Mutating a nanobody against HspQ

The target is heat shock protein HspQ from Planctomycetota, possibly one domain of it: MRKVEGDSMTGGDDEIFDDLPRFVPGQLVRHRRYGYRGVVVDFDMRCQADDDWYRSNRTQPDRDQPWYHVLADGSSAVTYAAESSLEDDVISAPVRHPVVDRFFEPFDSGAGRYDRNDQPWQGWMQS

The starting nanobody, numbered sequentially along its chain: QVQLVESGGGLVQPGRSLRLSCAASGYSIGRFSMAWYRQAPGKQRELVASIDYLGSIDYADSVKGRFTISRDNGKNTVYLQMNSLKPEDTAVYYCNVPDDIYWGQGTQVTVSS

This is the structural model for those sequences.
């Protein structure tokens, strides 16, 4: 819907400490440290990982930010990454993942993104 | 049929060596950062070694100088060469894409005199 506005949707100088996520389901992202690209399938407004998983995370990004479930391109991996760990993907190409077609309409090459369908995401598993 | 399978674990005496393998099928492992983790009974899972998609390598302080991570893109496999093994290295070892929420069965390494 807001495809035409890449600049600012908040109307200038409103510095709202907005709890909205920076990325949305269907958006392509890249991991700043590990370099994989993928598509966001879902997100949490705060980290939902248990303490054991979080402590094993090398960088331990702040839990009090959005965290994203990502289908990593060219793999079966489903990663969990903090907003601070992700950036926009600039390649704008489809993601190869065994379950991408389950959760998304076909890749929109004109927009460089996917559109989420109605299939619920239940992929996070507590260890 | 996309998976990572760890192998090469076993029972060895202190001071000996083992080489773990992480074989991938259904995708090209050389395009990813890959990591080895380990978990001993009653302890937290820890990162042991990683190789990023550009070939840069990182190790946990406890294994530096003794363990070597490597990647063979032709065999679609990541290795962990473990030298000078100590009883403290006893654990199940797992191979993953970093931050993957799913874990395989791992491969057991036991170092006992």
């Amino acid at each position: 819907m807001r495809k035409v506005e890449g600049d600012s949707m908040t109307g200038g100088d409103d510095e709202i400490f907005d709890d909205l996520p920076r990325f949305v389901p269907g958006q392509l992202v890249r991991h700043r440290r590990y370099g994989y690209r993928g598509v966001v399938v879902d997100f949490d407004m705060r980290c939902q990982a248990d303490d054991d998983w979080y402590r094993s995370n090398r960088t331990q990004p702040d839990r009090d930010q959005p965290w994203y479930h990502v289908l990593a391109d060219g793999s079966s991996a489903v990663t969990y990454a903090a907003e601070s760990s992700l950036e926009d993907d600039v390649i704008s190409a489809p993601v190869r993942h065994p379950v991408v077609d389950r959760f998304f309409e076909p890749f929109d090459s004109g927009a460089g993104r996917y559109d989420r369908n109605d299939q619920p995401w239940q992929g996070w598993m507590q260890s | 049929q996309v998976q990572l399978v760890e192998s090469g674990g076993g029972l060895v005496q202190p001071g000996r060596s083992l080489r773990l393998s992480c074989a991938a099928s259904g995708y090209s492992i050389g395009r990813f950062s890959m990591a080895w983790y380990r978990q001993a009974p009653g302890k937290q899972r820890e990162l042991v070694a990683s190789i990023d998609y550009l070939g840069s390598i990182d190790y946990a302080d406890s294994v530096k100088g003794r363990f070597t991570i490597s990647r063979d893109n032709g065999k679609n496999t990541v290795y962990l060469q473990m030298n000078s093994l100590k009883p403290e290295d006893t654990a199940v070892y797992y191979c993953n894409v970093p931050d993957d929420i799913y874990w395989g069965q791992g491969t057991q390494v036991t170092v006992s005199s």

Every structure and binding outcome here is a prediction from a modeled interface, not a measurement.

Problem: Binder Ser33 touches target Tyr34 and hydrogen-bonds to its backbone, while binder Tyr102 rests on target Val78 and Met125. What does S33G/Y102L do?

Solution: Predicted binding is sharply reduced, and the starting design remains the baseline. No reliable binding arrangement emerges, so neither mutation can be singled out.

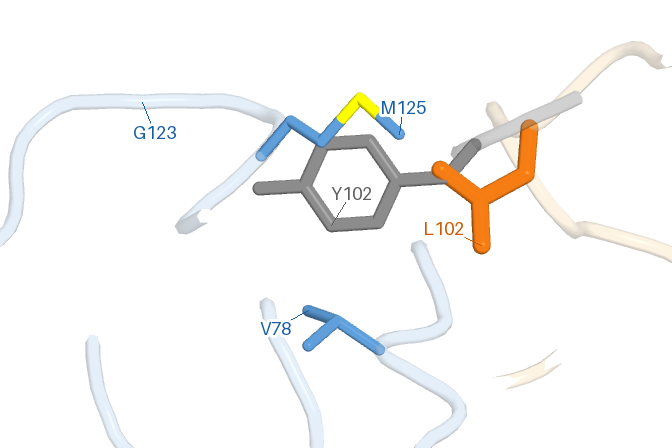
Y102L beside target Val78, Gly123 and Met125, with the old side chain gray, the new one orange and target residues blue. Only one of the repeated predictions is pictured each time, with dashes for its possible hydrogen bonds; the text follows the consensus of the predictions, so the two can differ.

Problem: Binder Tyr27 lies against target Gly74 and Ser75, and binder Tyr53 against target Tyr34 and Gly35. How does Y27S/Y53F fare?

Solution: It is predicted to be very harmful. One position loses a ring and the other a hydroxyl, but the modeled complex is too uncertain to show which matters.

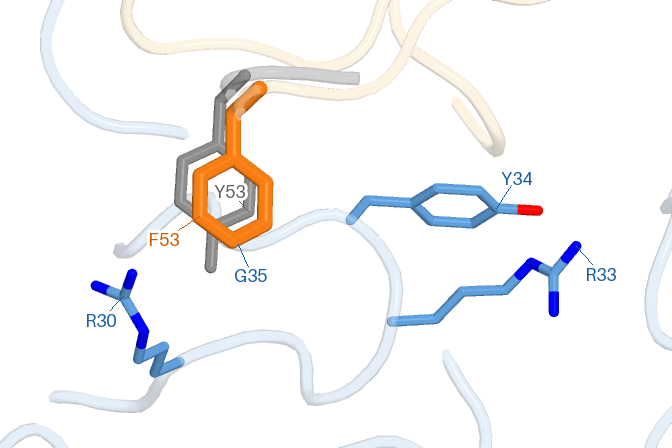
Y53F near target Arg33, Tyr34 and Gly35.

Problem: Binder Phe32 nestles among target Tyr36, Asp73, Gly74 and Ser75, and binder Tyr59 grazes target Arg58. What follows from F32K/Y59S?

Solution: Predicted binding is greatly reduced, with no dependable placement. Lysine could in principle pair with target Asp73, but a flexible, charged chain probably replaces the ring's packing poorly.

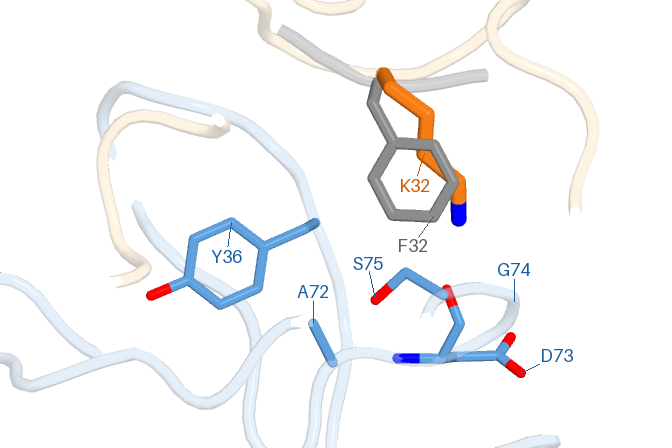
F32K overlaid on the baseline's pose, among target Tyr36, Asp73, Gly74 and Ser75.

Problem: F32W/Y102T enlarges that same ring and shrinks the binder residue covering target Val78 and Met125. What happens?

Solution: The pair is predicted to be strongly harmful, and the nanobody finds no convincing position. Tryptophan may crowd its site, or threonine may cover too little surface.

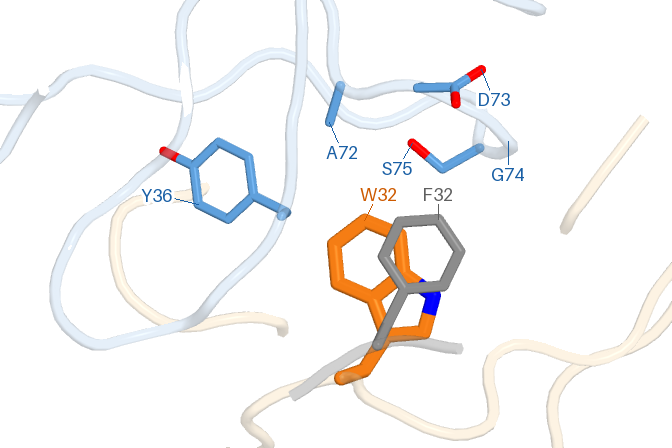
F32W among target Tyr36, Asp73, Gly74 and Ser75.

Problem: Binder Ser28 only brushes target Gly74, whereas binder Tyr53 leans on target Tyr34 and Gly35. What about S28L/Y53S?

Solution: Predicted binding is reduced. In the binder, Leu28 adds no real contact, Ser53 holds nothing steadily, and Tyr27 leaves target Gly74. The lost packing seems to outweigh a new hydrogen bond from binder Asp99 to target His31.

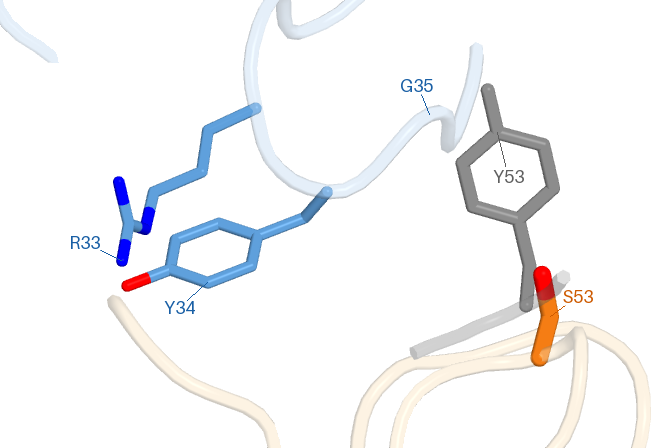
Y53S beside target Arg33, Tyr34 and Gly35.

Problem: Binder Ile101 pairs backbones with target Val78 and contacts target Val78, Tyr80 and Trp124. What comes of Y53F/I101Y, which also alters the ring over target Tyr34 and Gly35?

Solution: Predicted binding is much reduced. No trustworthy complex forms in the model, possibly because tyrosine is too bulky for the isoleucine's hydrophobic niche.

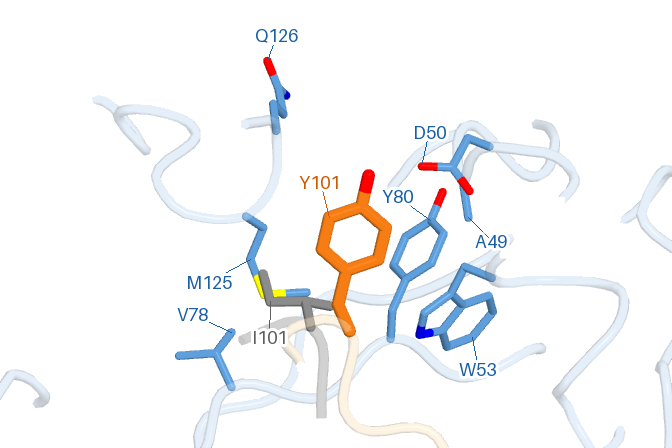
I101Y near target Trp53, Val78, Tyr80 and Met125.

Problem: In the binder's CDR3 loop, Asp99 touches target Trp53 and hydrogen-bonds to target Asn57 and the Tyr80 backbone. Binder Asp100 meets target Ala77 and bonds to the Val78 backbone. How does D99T/D100H compare?

Solution: It is predicted to be very harmful, although both bonds to the target backbone survive. Binder Thr99 now touches target Tyr34 and bonds to Tyr36, while binder His100 adds contacts with target Trp53 and Val78. The cost may lie in the binder's CDR1, where Tyr27 leaves target Gly74 and Ser33 loses its hydrogen bond, but the contacts do not clearly explain so large a drop.

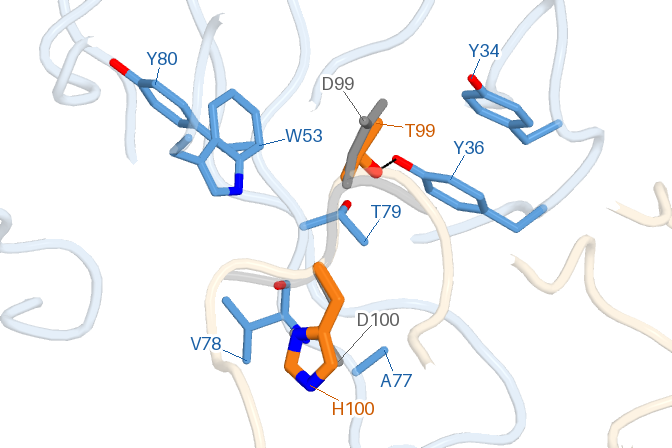
D99T/D100H with target Tyr34, Tyr36, Trp53, Ala77, Val78 and Tyr80.

Problem: D100I/Y102F makes the binder more hydrophobic where it meets target Ala77, Val78 and Met125. What is the effect?

Solution: Predicted binding is severely reduced, and the interface cannot be modeled reliably. Nonpolar neighbors apparently do not guarantee that removing polar groups pays.

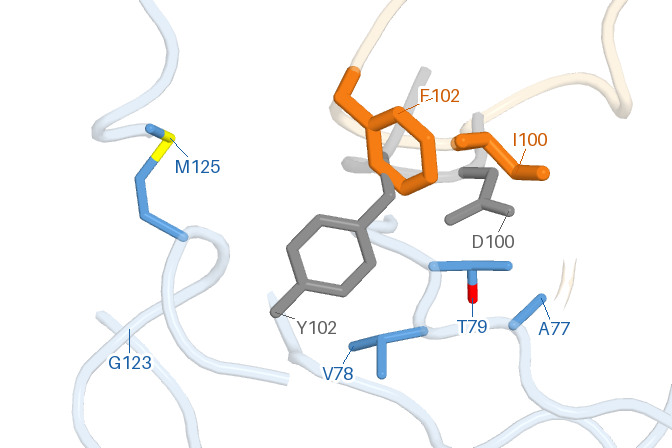
D100I/Y102F beside target Ala77, Val78 and Met125.

Problem: Binder Tyr59 skims target Arg58, and binder Asp100 engages target Ala77 and Val78. Where does Y59T/D100T lead?

Solution: This round is predicted to be strongly harmful, with no settled arrangement. Threonine, like isoleucine, branches near the backbone, which may suit position 100 poorly, though neither is tested alone.

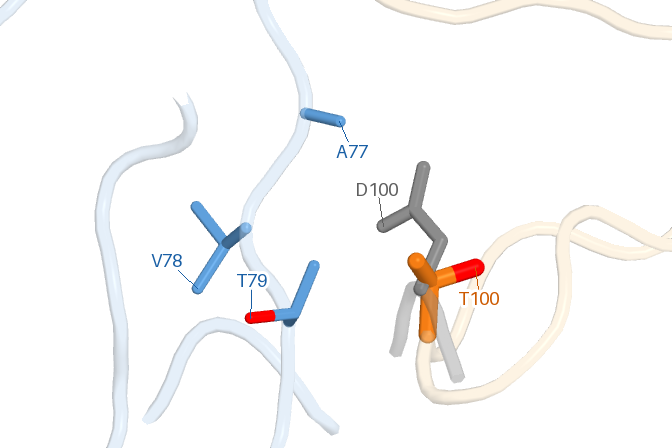
D100T beside target Ala77, Val78 and Thr79.

Problem: Binder Pro98 rests on target Tyr34, and binder Asp99 reaches target Trp53, Asn57 and Tyr80. What does P98V/D99G bring?

Solution: Predicted binding is improved, and this becomes the baseline. Binder Val98 still touches target Tyr34, and binder Gly99 keeps only the backbone bond to target Tyr80. Binder Asp58 gains packing against target Arg58, while binder Ser33 loses its hydrogen bond. A more flexible, less charged loop may settle more easily against the target's strand.

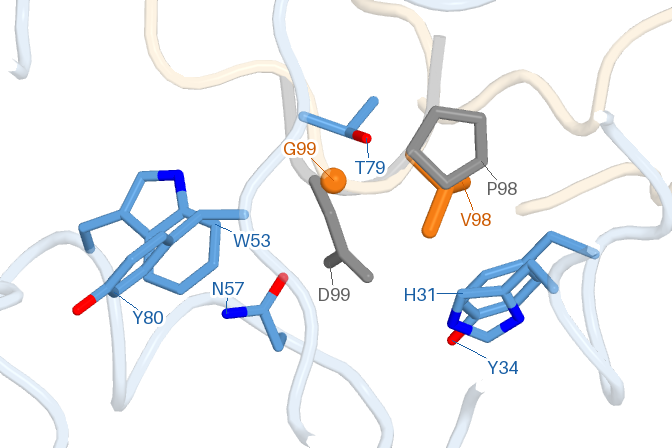
P98V/D99G with target Tyr34, Trp53, Asn57 and Tyr80.

Problem: Binder Ser33 touches target Tyr34, and binder Asp58 forms a salt bridge with target Arg58. What should we expect from S33K/D58W?

Solution: Predicted binding is sharply reduced, leaving no credible complex. Tryptophan cannot keep the salt bridge, and lysine may be too long for its site. Either could be responsible.

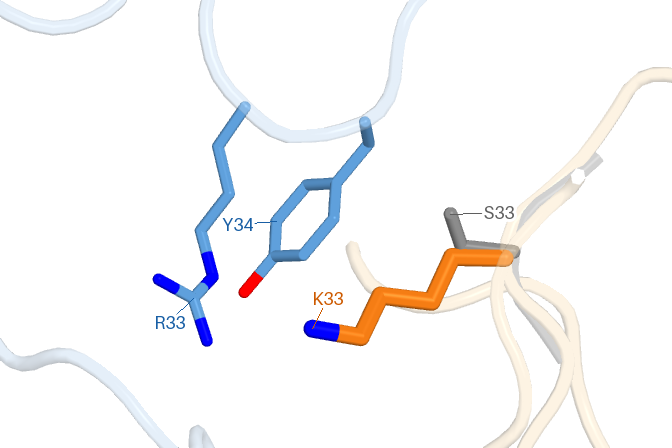
S33K overlaid on the baseline's pose, beside target Arg33 and Tyr34.

Problem: Binder Tyr53 and Val98 both contact target Tyr34, and the former also covers target Gly35. How does Y53L/V98L do?

Solution: It is predicted to be harmful. Binder Leu98 keeps its contact and binder Gln44 gains a hold on target Asp52, but binder Leu53 reaches only target Gly35. Lost aromatic packing against target Tyr34 is a plausible cause.

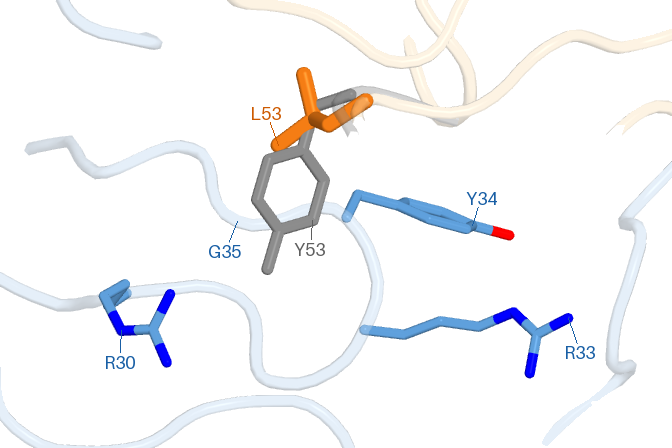
Y53L beside target Arg33, Tyr34 and Gly35.

Problem: Binder Phe32 now contacts target Tyr36, Gly74 and Ser75, and binder Gly99 pairs backbones with target Tyr80. What results from F32L/G99D?

Solution: Predicted binding is greatly reduced. Binder Asp99 regains its bond to target Asn57, but binder Leu32 touches only target Ser75. The missing ring probably matters, and giving up glycine may add to the cost.

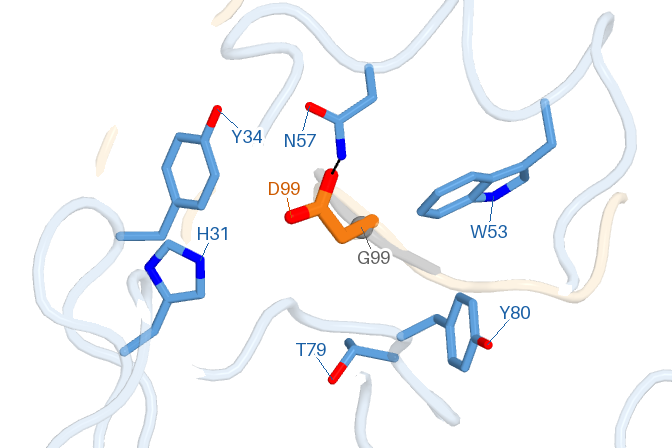
G99D near target Trp53, Asn57 and Tyr80.

Problem: Binder Tyr53 covers target Tyr34 and Gly35, and binder Tyr102 now lies on target Val78 and Gln126. What of Y53F/Y102L?

Solution: The combination is predicted to be harmful. Binder Phe53 preserves both contacts, whereas binder Leu102 merely grazes target Ser76, Val78 and Gln126. That points toward position 102, without clearing the lost hydroxyl at 53.

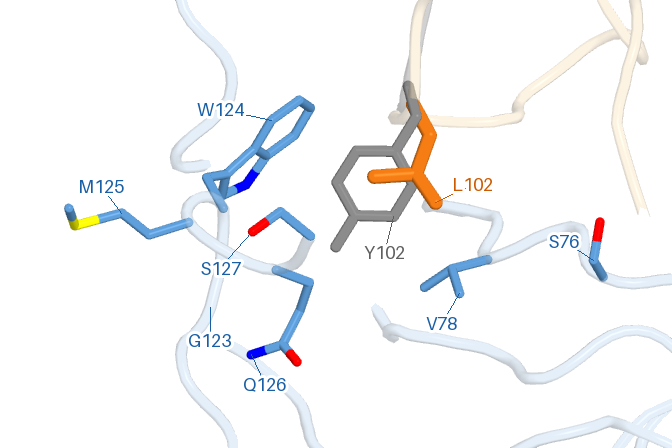
Y102L near target Ser76, Val78 and Gln126.

Problem: Binder Tyr59 has no lasting target contact, while binder Asp100 touches target Ala77 and hydrogen-bonds with target Trp53 and Val78. How does Y59F/D100N turn out?

Solution: It is predicted to be helpful, and both mutations join the baseline. The contacts stay the same, so they do not explain the gain. Asparagine may offer aspartate's shape without the cost of partly burying a charge, though binder Phe59 could also contribute.

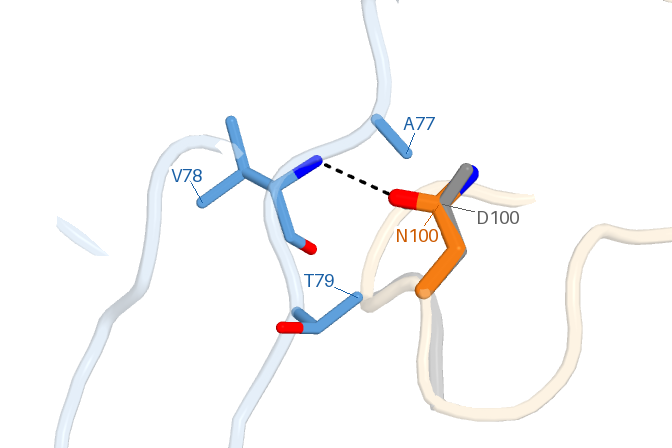
D100N beside target Ala77, Val78 and Thr79.

Problem: Binder Ser50 scarcely reaches target Arg58, the salt-bridge partner of binder Asp58. What does S50T/D58A do?

Solution: Predicted binding is heavily reduced, and the nanobody's placement becomes uncertain. Both large and small neutral replacements at binder position 58 now accompany steep losses, suggesting that its charge matters, although each comes with a second mutation.

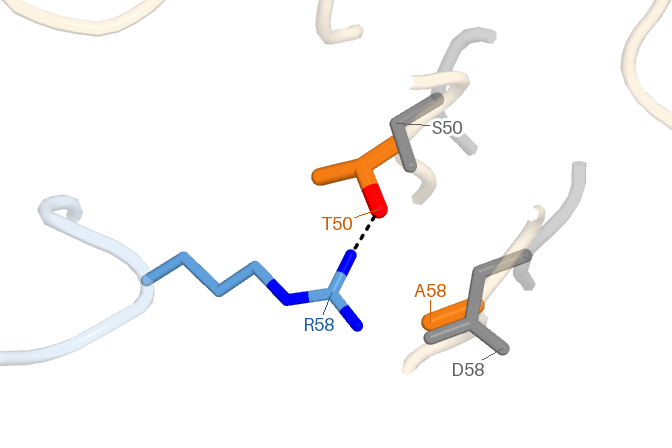
S50T/D58A beside target Arg58.

Problem: Binder Gly26 makes no steady contact, and binder Tyr27 now rests only on target Ser75. What happens with G26Q/Y27T?

Solution: Predicted binding is improved, and both mutations are kept. Binder Gln26 pairs backbones with target Ser76, while binder Thr27 still touches target Ser75 and also bonds to the Ser76 backbone. Binder Phe32 gains target Ala72, and binder framework residues Gln39 and Arg45 bond to target Asp52. CDR1 seems to fit this target loop more closely.

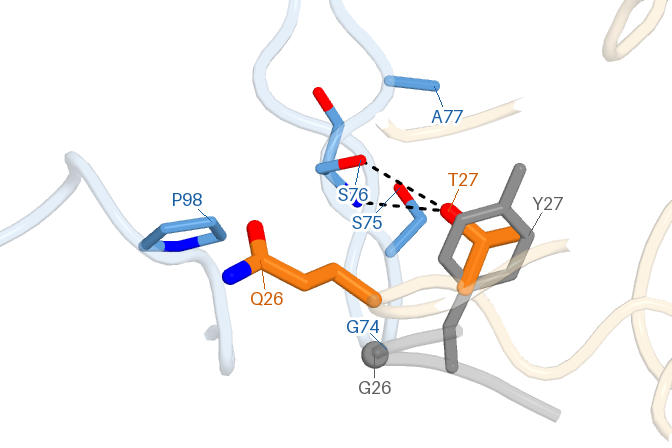
G26Q/Y27T beside target Gly74, Ser75, Ser76 and Ala77.

The best design overall carries G26Q/Y27T/Y59F/P98V/D99G/D100N, with a confidently modeled interface and predicted binding greatly improved over the start: QVQLVESGGGLVQPGRSLRLSCAASQTSIGRFSMAWYRQAPGKQRELVASIDYLGSIDFADSVKGRFTISRDNGKNTVYLQMNSLKPEDTAVYYCNVVGNIYWGQGTQVTVSS

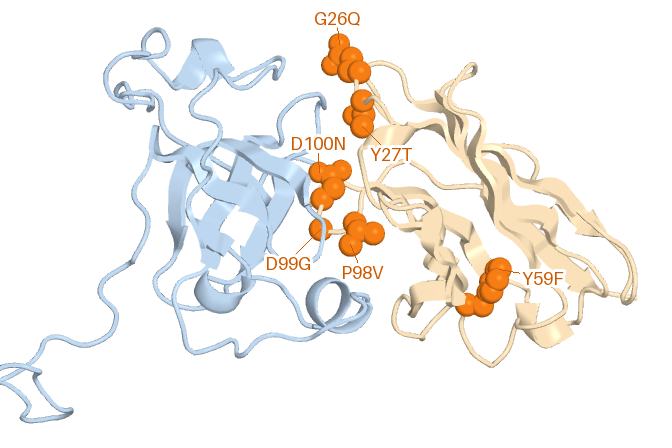
The final complex, with the target pale blue, the binder pale orange and side chains that differ from the start as orange spheres.

What, then, does HspQ want from a binder? Every round changes two residues, so preferences at single positions are inferences. The predictions favor a CDR3 that pairs backbones with target Val78 and Tyr80, using a compact hydrophobic Val98, a flexible Gly99 and a neutral, polar Asn100. Beside them, binder Ile101 sits among target Val78, Tyr80 and Trp124, and binder Tyr102 spans target Val78 and Gln126.

They also favor hydrogen bonds from binder Gln26 and Thr27 to target Ser76, a phenyl ring at binder position 32 against target Tyr36, an aromatic ring at binder position 53 against target Tyr34, and an acid at binder position 58 facing target Arg58. They disfavor designs that trade the binder's rings at 32, 53 or 102 for nonaromatic side chains, enlarge 32 or 101, replace Ser33, put a bulky or beta-branched residue at 100, or remove the charge at 58.